# Minibinder substitutions against a Nitrososphaera flavodoxin-like protein

The target is a flavodoxin-like domain-containing protein from Nitrososphaera.

Target sequence: MKAIVLFDTLFGNTEKIAHSVTKGLQKAGVEAECVNIRAANVEKLHEYDLLALGAPTQYFTASKSMKDFLDRMVELDLKGRCSFAFDTKLDSFMAGSGAKFIEKRLRESGLDIIRKRGSALVIGQKQKEAKKDTLSNATGKVVLKEGMENQFEAIGEELGELLQTSKRKVVGV

Starting binder sequence: GLEDYSMKEIVEMLEEASEKGDEERLKELMLELAKRVSPEIYEVIKKDVKEGVSAREIYFALMNLIQNQ

Computed backbone of the complex, before any changes:
């Protein structure tokens, strides 16, 4: 069984989570690799039994780079392969969810969502009070909340167990 | 009006508007979000909208204000 964990990242937080998922998959005995979508060979995605995709939540939704990558995946016949979506986001439902967008797109492409999407929480560092600054000054740097890497390593291990069992979770009731 | 929708529904509308690139709809919905959070945040965001600040800049300002409550 082979898995690929594909990520886009802005501050390195989503990359850290993608590596945690990969490590969990490997602990479960799955041959897993972790690849930035900028370096991914889209034509080889059919070689994997599990595709896990993660991006930072930006502007209420998934990053543009991840959206563009998902558009390229639509042209591939990946139906029935296992998949999982994740994001990094502020601990507020008001921030939206990039993982929700990714999961919707994976489902629309015919991939099997073997586990409900996950969100790794980030927290902003305190910033000087700034209003109407340039976009670069308006963008606060964020870091992962404590424990998120461990949580997503455990999710990766769960994914590996789900992938290898004959009793896959059935979507829908 | 927007006052008839739940907070969850407003966030879902924001997600859709962002996916479509609907700048004016995004500003309208973010202003409603600000109004529900606090009068102080509402006045800040309202001023930004009137001054023609981009929806992207308003998003970052709004999220920062919410996080710092």
């Amino acid at each position: 069984m082979k898995a690929i964990v594909l990520f886009d990242t802005l501050f390195g937080n989503t990359e850290k989570i993608a590596h945690s998922v990969t490590k969990g998959l490997q602990k479960a005995g799955v041959e897993a690799e972790c690849v930035n979508i900028r370096a991914a060979n889209v034509e080889k995605l059919h070689e994997y039994d599990l595709l896990a995709l993660g991006a930072p939540t930006q502007y209420f939704t998934a990053s543009k780079s991840m959206k563009d990558f998902l558009d390229r995946m639509v042209e591939l016949d990946l139906k029935g392969r296992c998949s999982f979506a994740f994001d990094t986001k502020l601990d507020s439902f008001m921030a939206g969810s990039g993982a929700k967008f990714i999961e919707k797109r994976l489902r629309e492409s015919g991939l099997d969502i073997i586990r409900k999407r996950g969100s790794a929480l980030v927290i902003g560092q305190k910033q000087k009070e700034a209003k109407k600054d340039t976009l670069s000054n308006a963008t606060g740097k964020v870091v992962l909340k404590e424990g998120m890497e461990n949580q997503f390593e455990a999710i990766g291990e769960e994914l590996g167990e789900l992938l290898q069992t004959s009793k896959r979770k059935v979507v829908g009731v | 009006g927007l006052e008839d929708y739940s907070m969850k529904e407003i966030v879902e509308m924001l997600e859709e508007a962002s996916e479509k690139g609907d700048e004016e709809r995004l500003k309208e919905l973010m202003l409603e979000l600000a109004k529900r959070v606090s009068p102080e945040i509402y006045e800040v965001i309202k001023k930004d909208v009137k001054e023609g600040v981009s929806a992207r800049e308003i998003y970052f300002a709004l999220m920062n204000l919410i996080q710092n409550q």

All structures and binding outcomes here are computed predictions, and none has been measured.

## Asn64 to Tyr

Swap in tyrosine in place of the binder's Asn64 and the mutant is predicted to bind more weakly. Asn64, on helix 4, has no steady target contact, and the mutant cannot be placed confidently, so the contacts offer no explanation. The starting design remains the baseline, the best design so far.

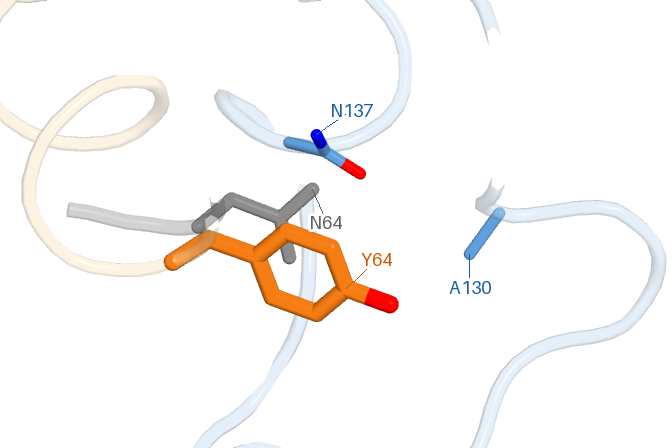
Tyrosine in place of Asn64 near target Ala130 and Asn137, with the old side chain gray, the new one orange and target residues blue. Here and below, any dashes link polar atoms that lie close in one sampled model; the text goes by what most predictions agree on, which may be fewer bonds.

## Ser18 to Ala, Ala61 to Ile

Were the binder to take on alanine in place of Ser18 and isoleucine in place of Ala61, predicted binding would stay about the same. Ser18, on helix 1, hydrogen-bonds to the backbone of target Tyr59, while alanine only brushes that loop, suggesting the bond is dispensable. Neither residue at position 61 makes steady contact. The baseline stands.

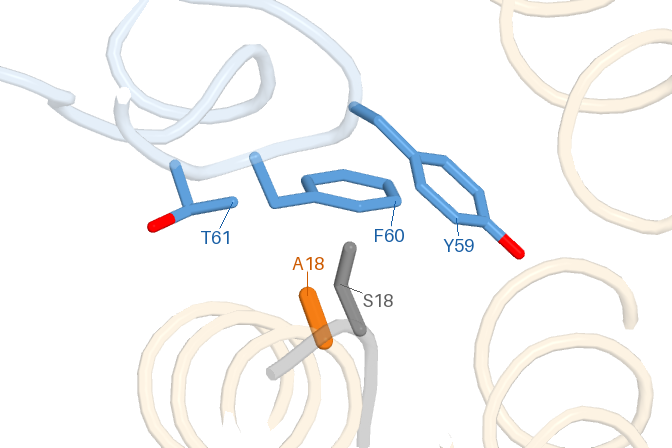
Alanine in place of Ser18, beside target Tyr59, Phe60 and Thr61.

## Val44 to Ile, Glu51 to His, Glu57 to Gln

With isoleucine in place of Val44, histidine in place of Glu51 and glutamine in place of Glu57, the modelled grip is about as tight as before. The first two sit on helix 3, without steady target contact before or after. Glu57 grazes target Leu135, and glutamine grazes Ala138 as well. None is kept.

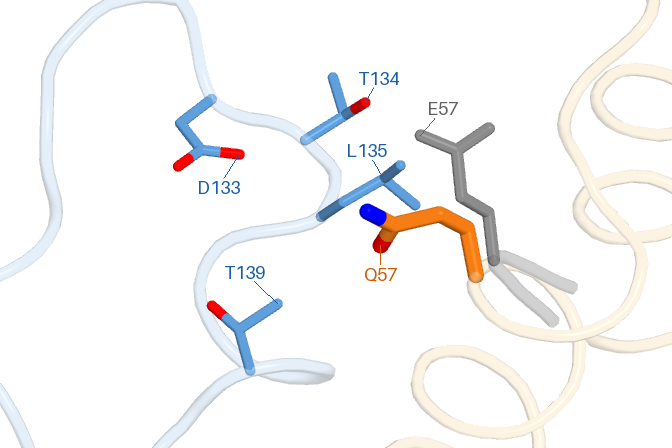
Glutamine in place of Glu57, near target Thr134, Leu135 and Thr139.

## Leu14 to Ala, Arg56 to Glu

Put alanine in place of Leu14 and glutamate in place of Arg56, and the binder ends up stronger in the prediction. Position 14 still touches target Phe60. Position 56 still rests against target Tyr59 but loses its backbone hydrogen bond.

Elsewhere, binder Leu33 shifts from target Met94 to Phe60, and the binder's own Tyr59 now packs against target Ala95 and hydrogen-bonds to its backbone. Shorter side chains may let the helices settle closer, though neither substitution can be credited alone. This mutant becomes the baseline.

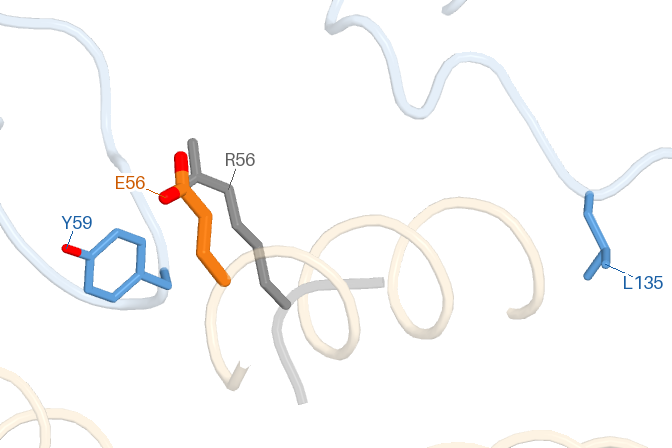
Glutamate in place of Arg56, with target Tyr59 and Leu135.

## Glu15 to Ile, Leu26 to Tyr

With isoleucine in place of Glu15 and tyrosine in place of Leu26, the expected result is a large loss of binding. No reliable pose emerges. In the baseline, Glu15 lies against target Phe60 and Gly96, hydrogen-bonds to the Ser97 backbone and forms a salt bridge with Lys100. Isoleucine can make neither polar interaction. Tyrosine may also crowd target Tyr59 and Phe60, where Leu26 sits on helix 2. Both are dropped.

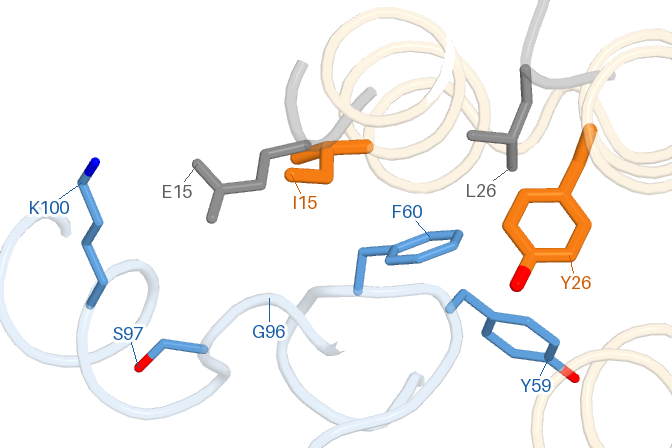
Isoleucine in place of Glu15 and tyrosine in place of Leu26, with target Tyr59, Phe60, Ser97 and Lys100.

## Glu15 to Phe, Gln67 to Phe

The mutant with phenylalanine in place of both Glu15 and Gln67 has a far looser predicted grip. Its placement is uncertain. Gln67 only skims target Leu90, Ile123 and Gly124, so losing the Glu15 carboxylate again is the likelier cause, although no mutant isolates it. The baseline is unchanged.

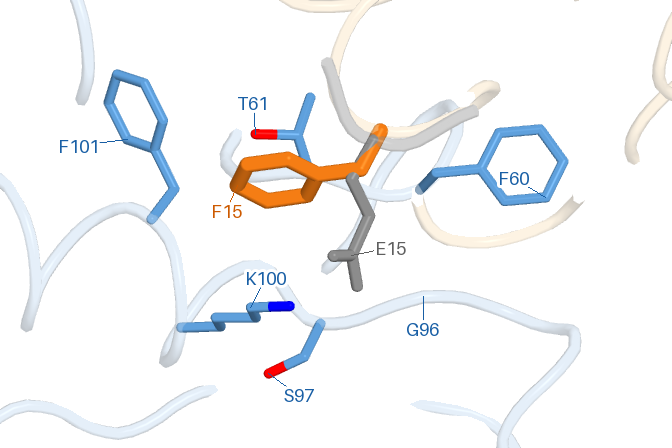
Phenylalanine in place of Glu15, near target Phe60, Gly96, Ser97 and Lys100.

## Ser18 to His, Val37 to Ile

Swap in histidine in place of Ser18 and isoleucine in place of Val37, and the computed binding is much weaker. The complex has no dependable pose. Ser18 sits against target Tyr59, and Val37 against Met94. Since alanine was tolerated at 18, histidine's bulk is a more plausible problem than the missing hydroxyl, though isoleucine may contribute. Neither is kept.

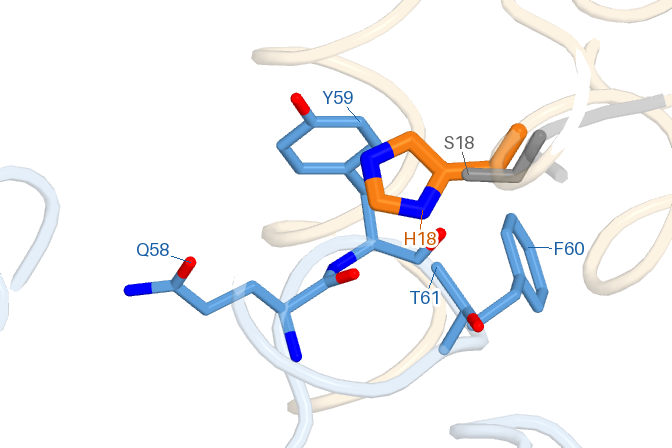
Histidine in place of Ser18, laid onto the baseline pose beside target Gln58, Tyr59 and Phe60.

## Glu19 to Phe

Were the binder to take phenylalanine in place of Glu19, the predicted result would be a loss of binding. Both side chains pack against target Phe101, so the contacts do not explain the drop. Glutamate may better suit a spot near target Lys67 and Lys104, and it stays.

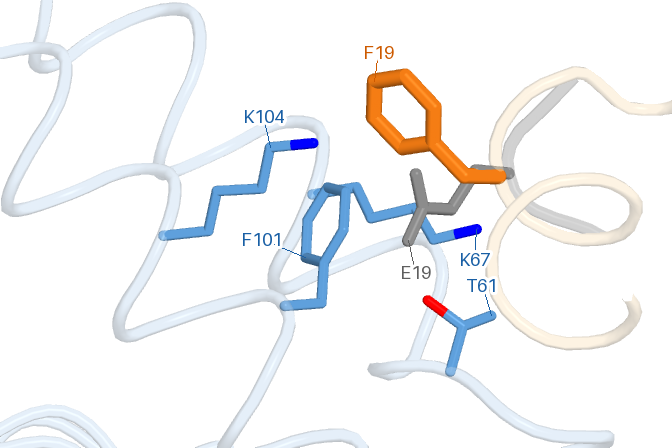
Phenylalanine in place of Glu19, with target Lys67, Phe101 and Lys104.

## Val37 to Phe

With phenylalanine in place of Val37, the modelled grip is looser than before. Valine, on helix 2, touches target Met94, whereas the ring finds no steady contact and binder Leu33 returns to Met94. The ring is probably too large to take over valine's role. Val37 stays.

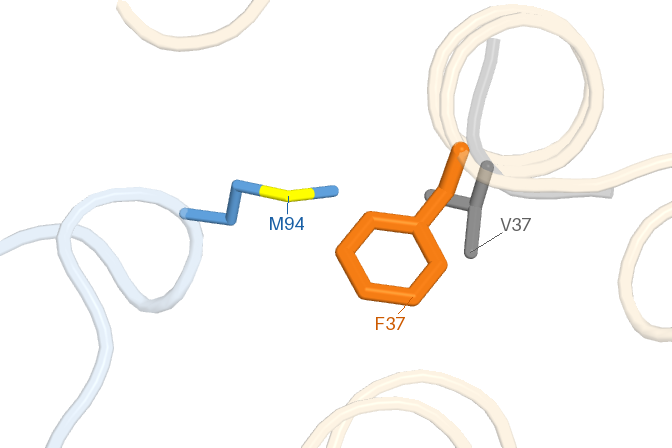
Phenylalanine in place of Val37, near target Met94.

## Leu26 to Val

Put valine in place of Leu26 and the binder ends up far stronger in the prediction. Valine keeps leucine's contacts with target Tyr59 and Phe60, and binder Tyr59 gains packing against target Gln58. A smaller hydrophobic side chain probably lets the target's aromatic loop seat more snugly. This mutant is the new baseline.

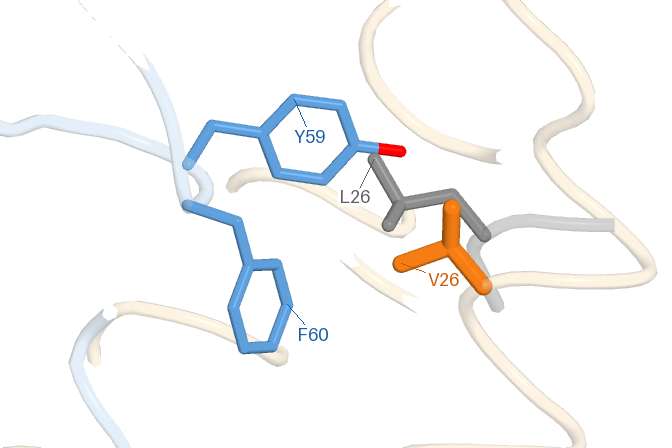
Valine in place of Leu26, against target Tyr59 and Phe60.

## Lys8 to Glu, Ala61 to Ile, Asn64 to Tyr

Were the binder to take glutamate in place of Lys8, isoleucine in place of Ala61 and tyrosine in place of Asn64, predicted binding would improve. Glu8 rests on target Phe93, which lysine only grazed. Ile61 packs against target Thr134 and Leu135, and Tyr64 against Thr134, Asn137 and Ala138, where the smaller residues made little or no contact. Binder Glu57 also settles onto Leu135.

Earlier, Tyr64 alone was unfavorable and Ile61 came in a neutral pair. They may need each other, Glu8 or the intervening substitutions to engage this target helix. All three join the baseline.

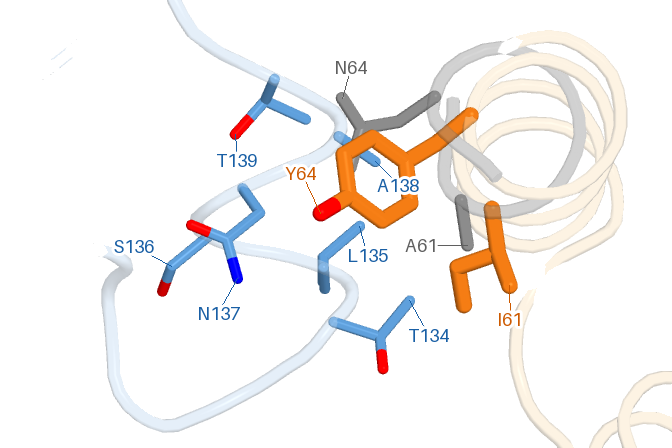
Tyrosine in place of Asn64 and isoleucine in place of Ala61, against target Thr134, Leu135, Asn137 and Ala138.

## Tyr59 to Trp, Ile66 to Phe

With tryptophan in place of binder Tyr59 and phenylalanine in place of Ile66, the computed grip is looser. Tryptophan keeps the packing against target Gln58, Tyr59, Phe60 and Ala95 but loses the hydrogen bond to the Ala95 backbone. Phe66 touches target Met94, as isoleucine did. The lost bond is a plausible cause, though added bulk at either site could matter. Neither is kept.

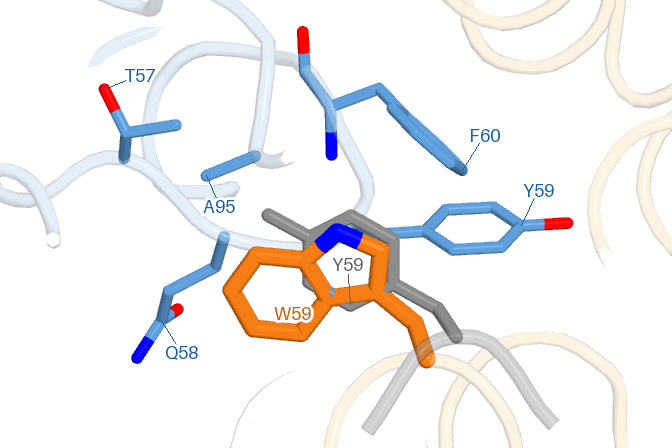
Tryptophan in place of binder Tyr59, among target Gln58, Tyr59, Phe60 and Ala95.

## Val26 to Thr, Met30 to Leu, Gln67 to Ala

Swap in threonine in place of Val26, leucine in place of Met30 and alanine in place of Gln67, and the binder is predicted to be far weaker. Threonine keeps target Tyr59 but loses Phe60, position 30 still touches Phe60, and position 67 stays peripheral. Binder Glu15 also loses its hold on target Gly96, Ser97 and Lys100. A polar hydroxyl beside the aromatic loop may unsettle the fit, but the three effects cannot be separated. The baseline stands.

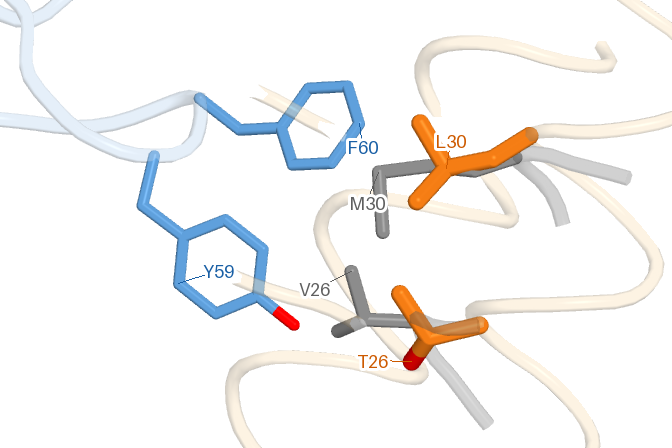
Threonine in place of Val26 and leucine in place of Met30, beside target Tyr59 and Phe60.

## Glu19 to Lys, Tyr59 to Leu, Met63 to Tyr

Were the binder to take lysine in place of Glu19, leucine in place of Tyr59 and tyrosine in place of Met63, the expected result would be a large loss of binding. The pose is unresolved, and each substitution is suspect. Lysine brings positive charge near target lysines, leucine cannot hydrogen-bond to target Ala95, and tyrosine may not fit where flexible Met63 meets target Leu90, Met94 and Ala95. All are dropped.

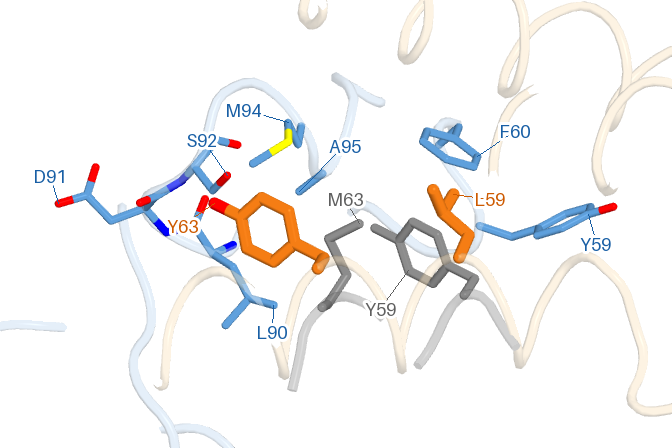
Tyrosine in place of Met63 and leucine in place of binder Tyr59, laid onto the baseline pose near target Phe60, Leu90, Met94 and Ala95.

## Ser18 to Leu, Glu57 to Met, Met63 to Phe

With leucine in place of Ser18, methionine in place of Glu57 and phenylalanine in place of Met63, the modelled grip is far looser. No trustworthy pose is found. Glu57 loses its charge beside target Leu135, but the added bulk at 18 and the ring at 63 echo earlier mutants and seem likelier causes. None is kept.

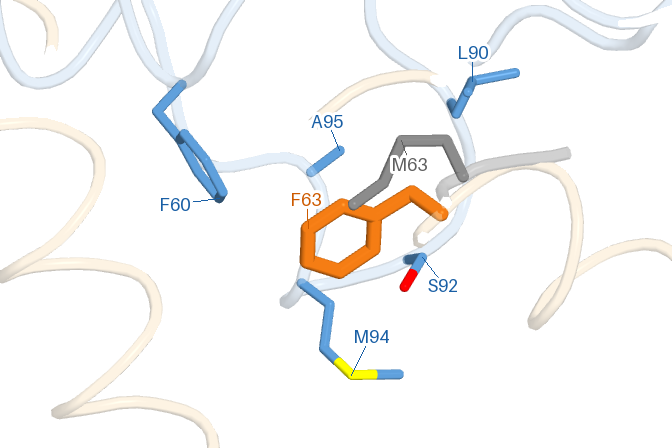
Phenylalanine in place of Met63, laid onto the baseline pose near target Leu90, Met94 and Ala95.

## The final design

The best design carries Glu8, Ala14, Val26, Glu56, Ile61 and Tyr64. It has a confidently modelled interface and is predicted to bind far better than the start.

Final binder sequence: GLEDYSMEEIVEMAEEASEKGDEERVKELMLELAKRVSPEIYEVIKKDVKEGVSAEEIYFILMYLIQNQ

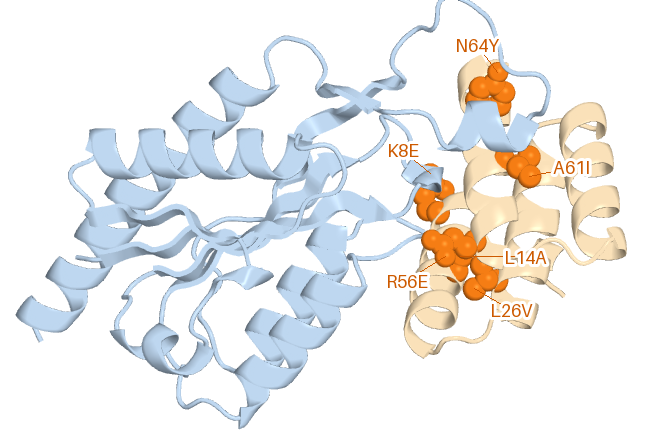
The final complex, with the target pale blue, the binder pale orange and side chains that differ from the start as orange spheres.

## What the target wants

The predictions favor a close, mostly hydrophobic fit around target Tyr59 and Phe60, supplied by binder Ala14, Val26, Met30 and Leu33, with a small residue at 18. Valine in place of Leu26 is the clearest single gain. Binder Met7, Val11, Val37, Met63 and Ile66 cover the target's Phe93 and Met94 patch, while Ile61 and Tyr64, in the final background, extend the interface to target Thr134 through Ala138.

The favored polar contacts are binder Glu12 and Glu15 with target Lys100, Glu15 with the Ser97 backbone, and binder Tyr59 with the Ala95 backbone.

The predictions argue against phenylalanine at binder positions 19 and 37. Less certainly, because these came in combination, they disfavor replacing Glu15 or Tyr59, bulk at 18, a large or polar residue at 26, and aromatic rings at 63.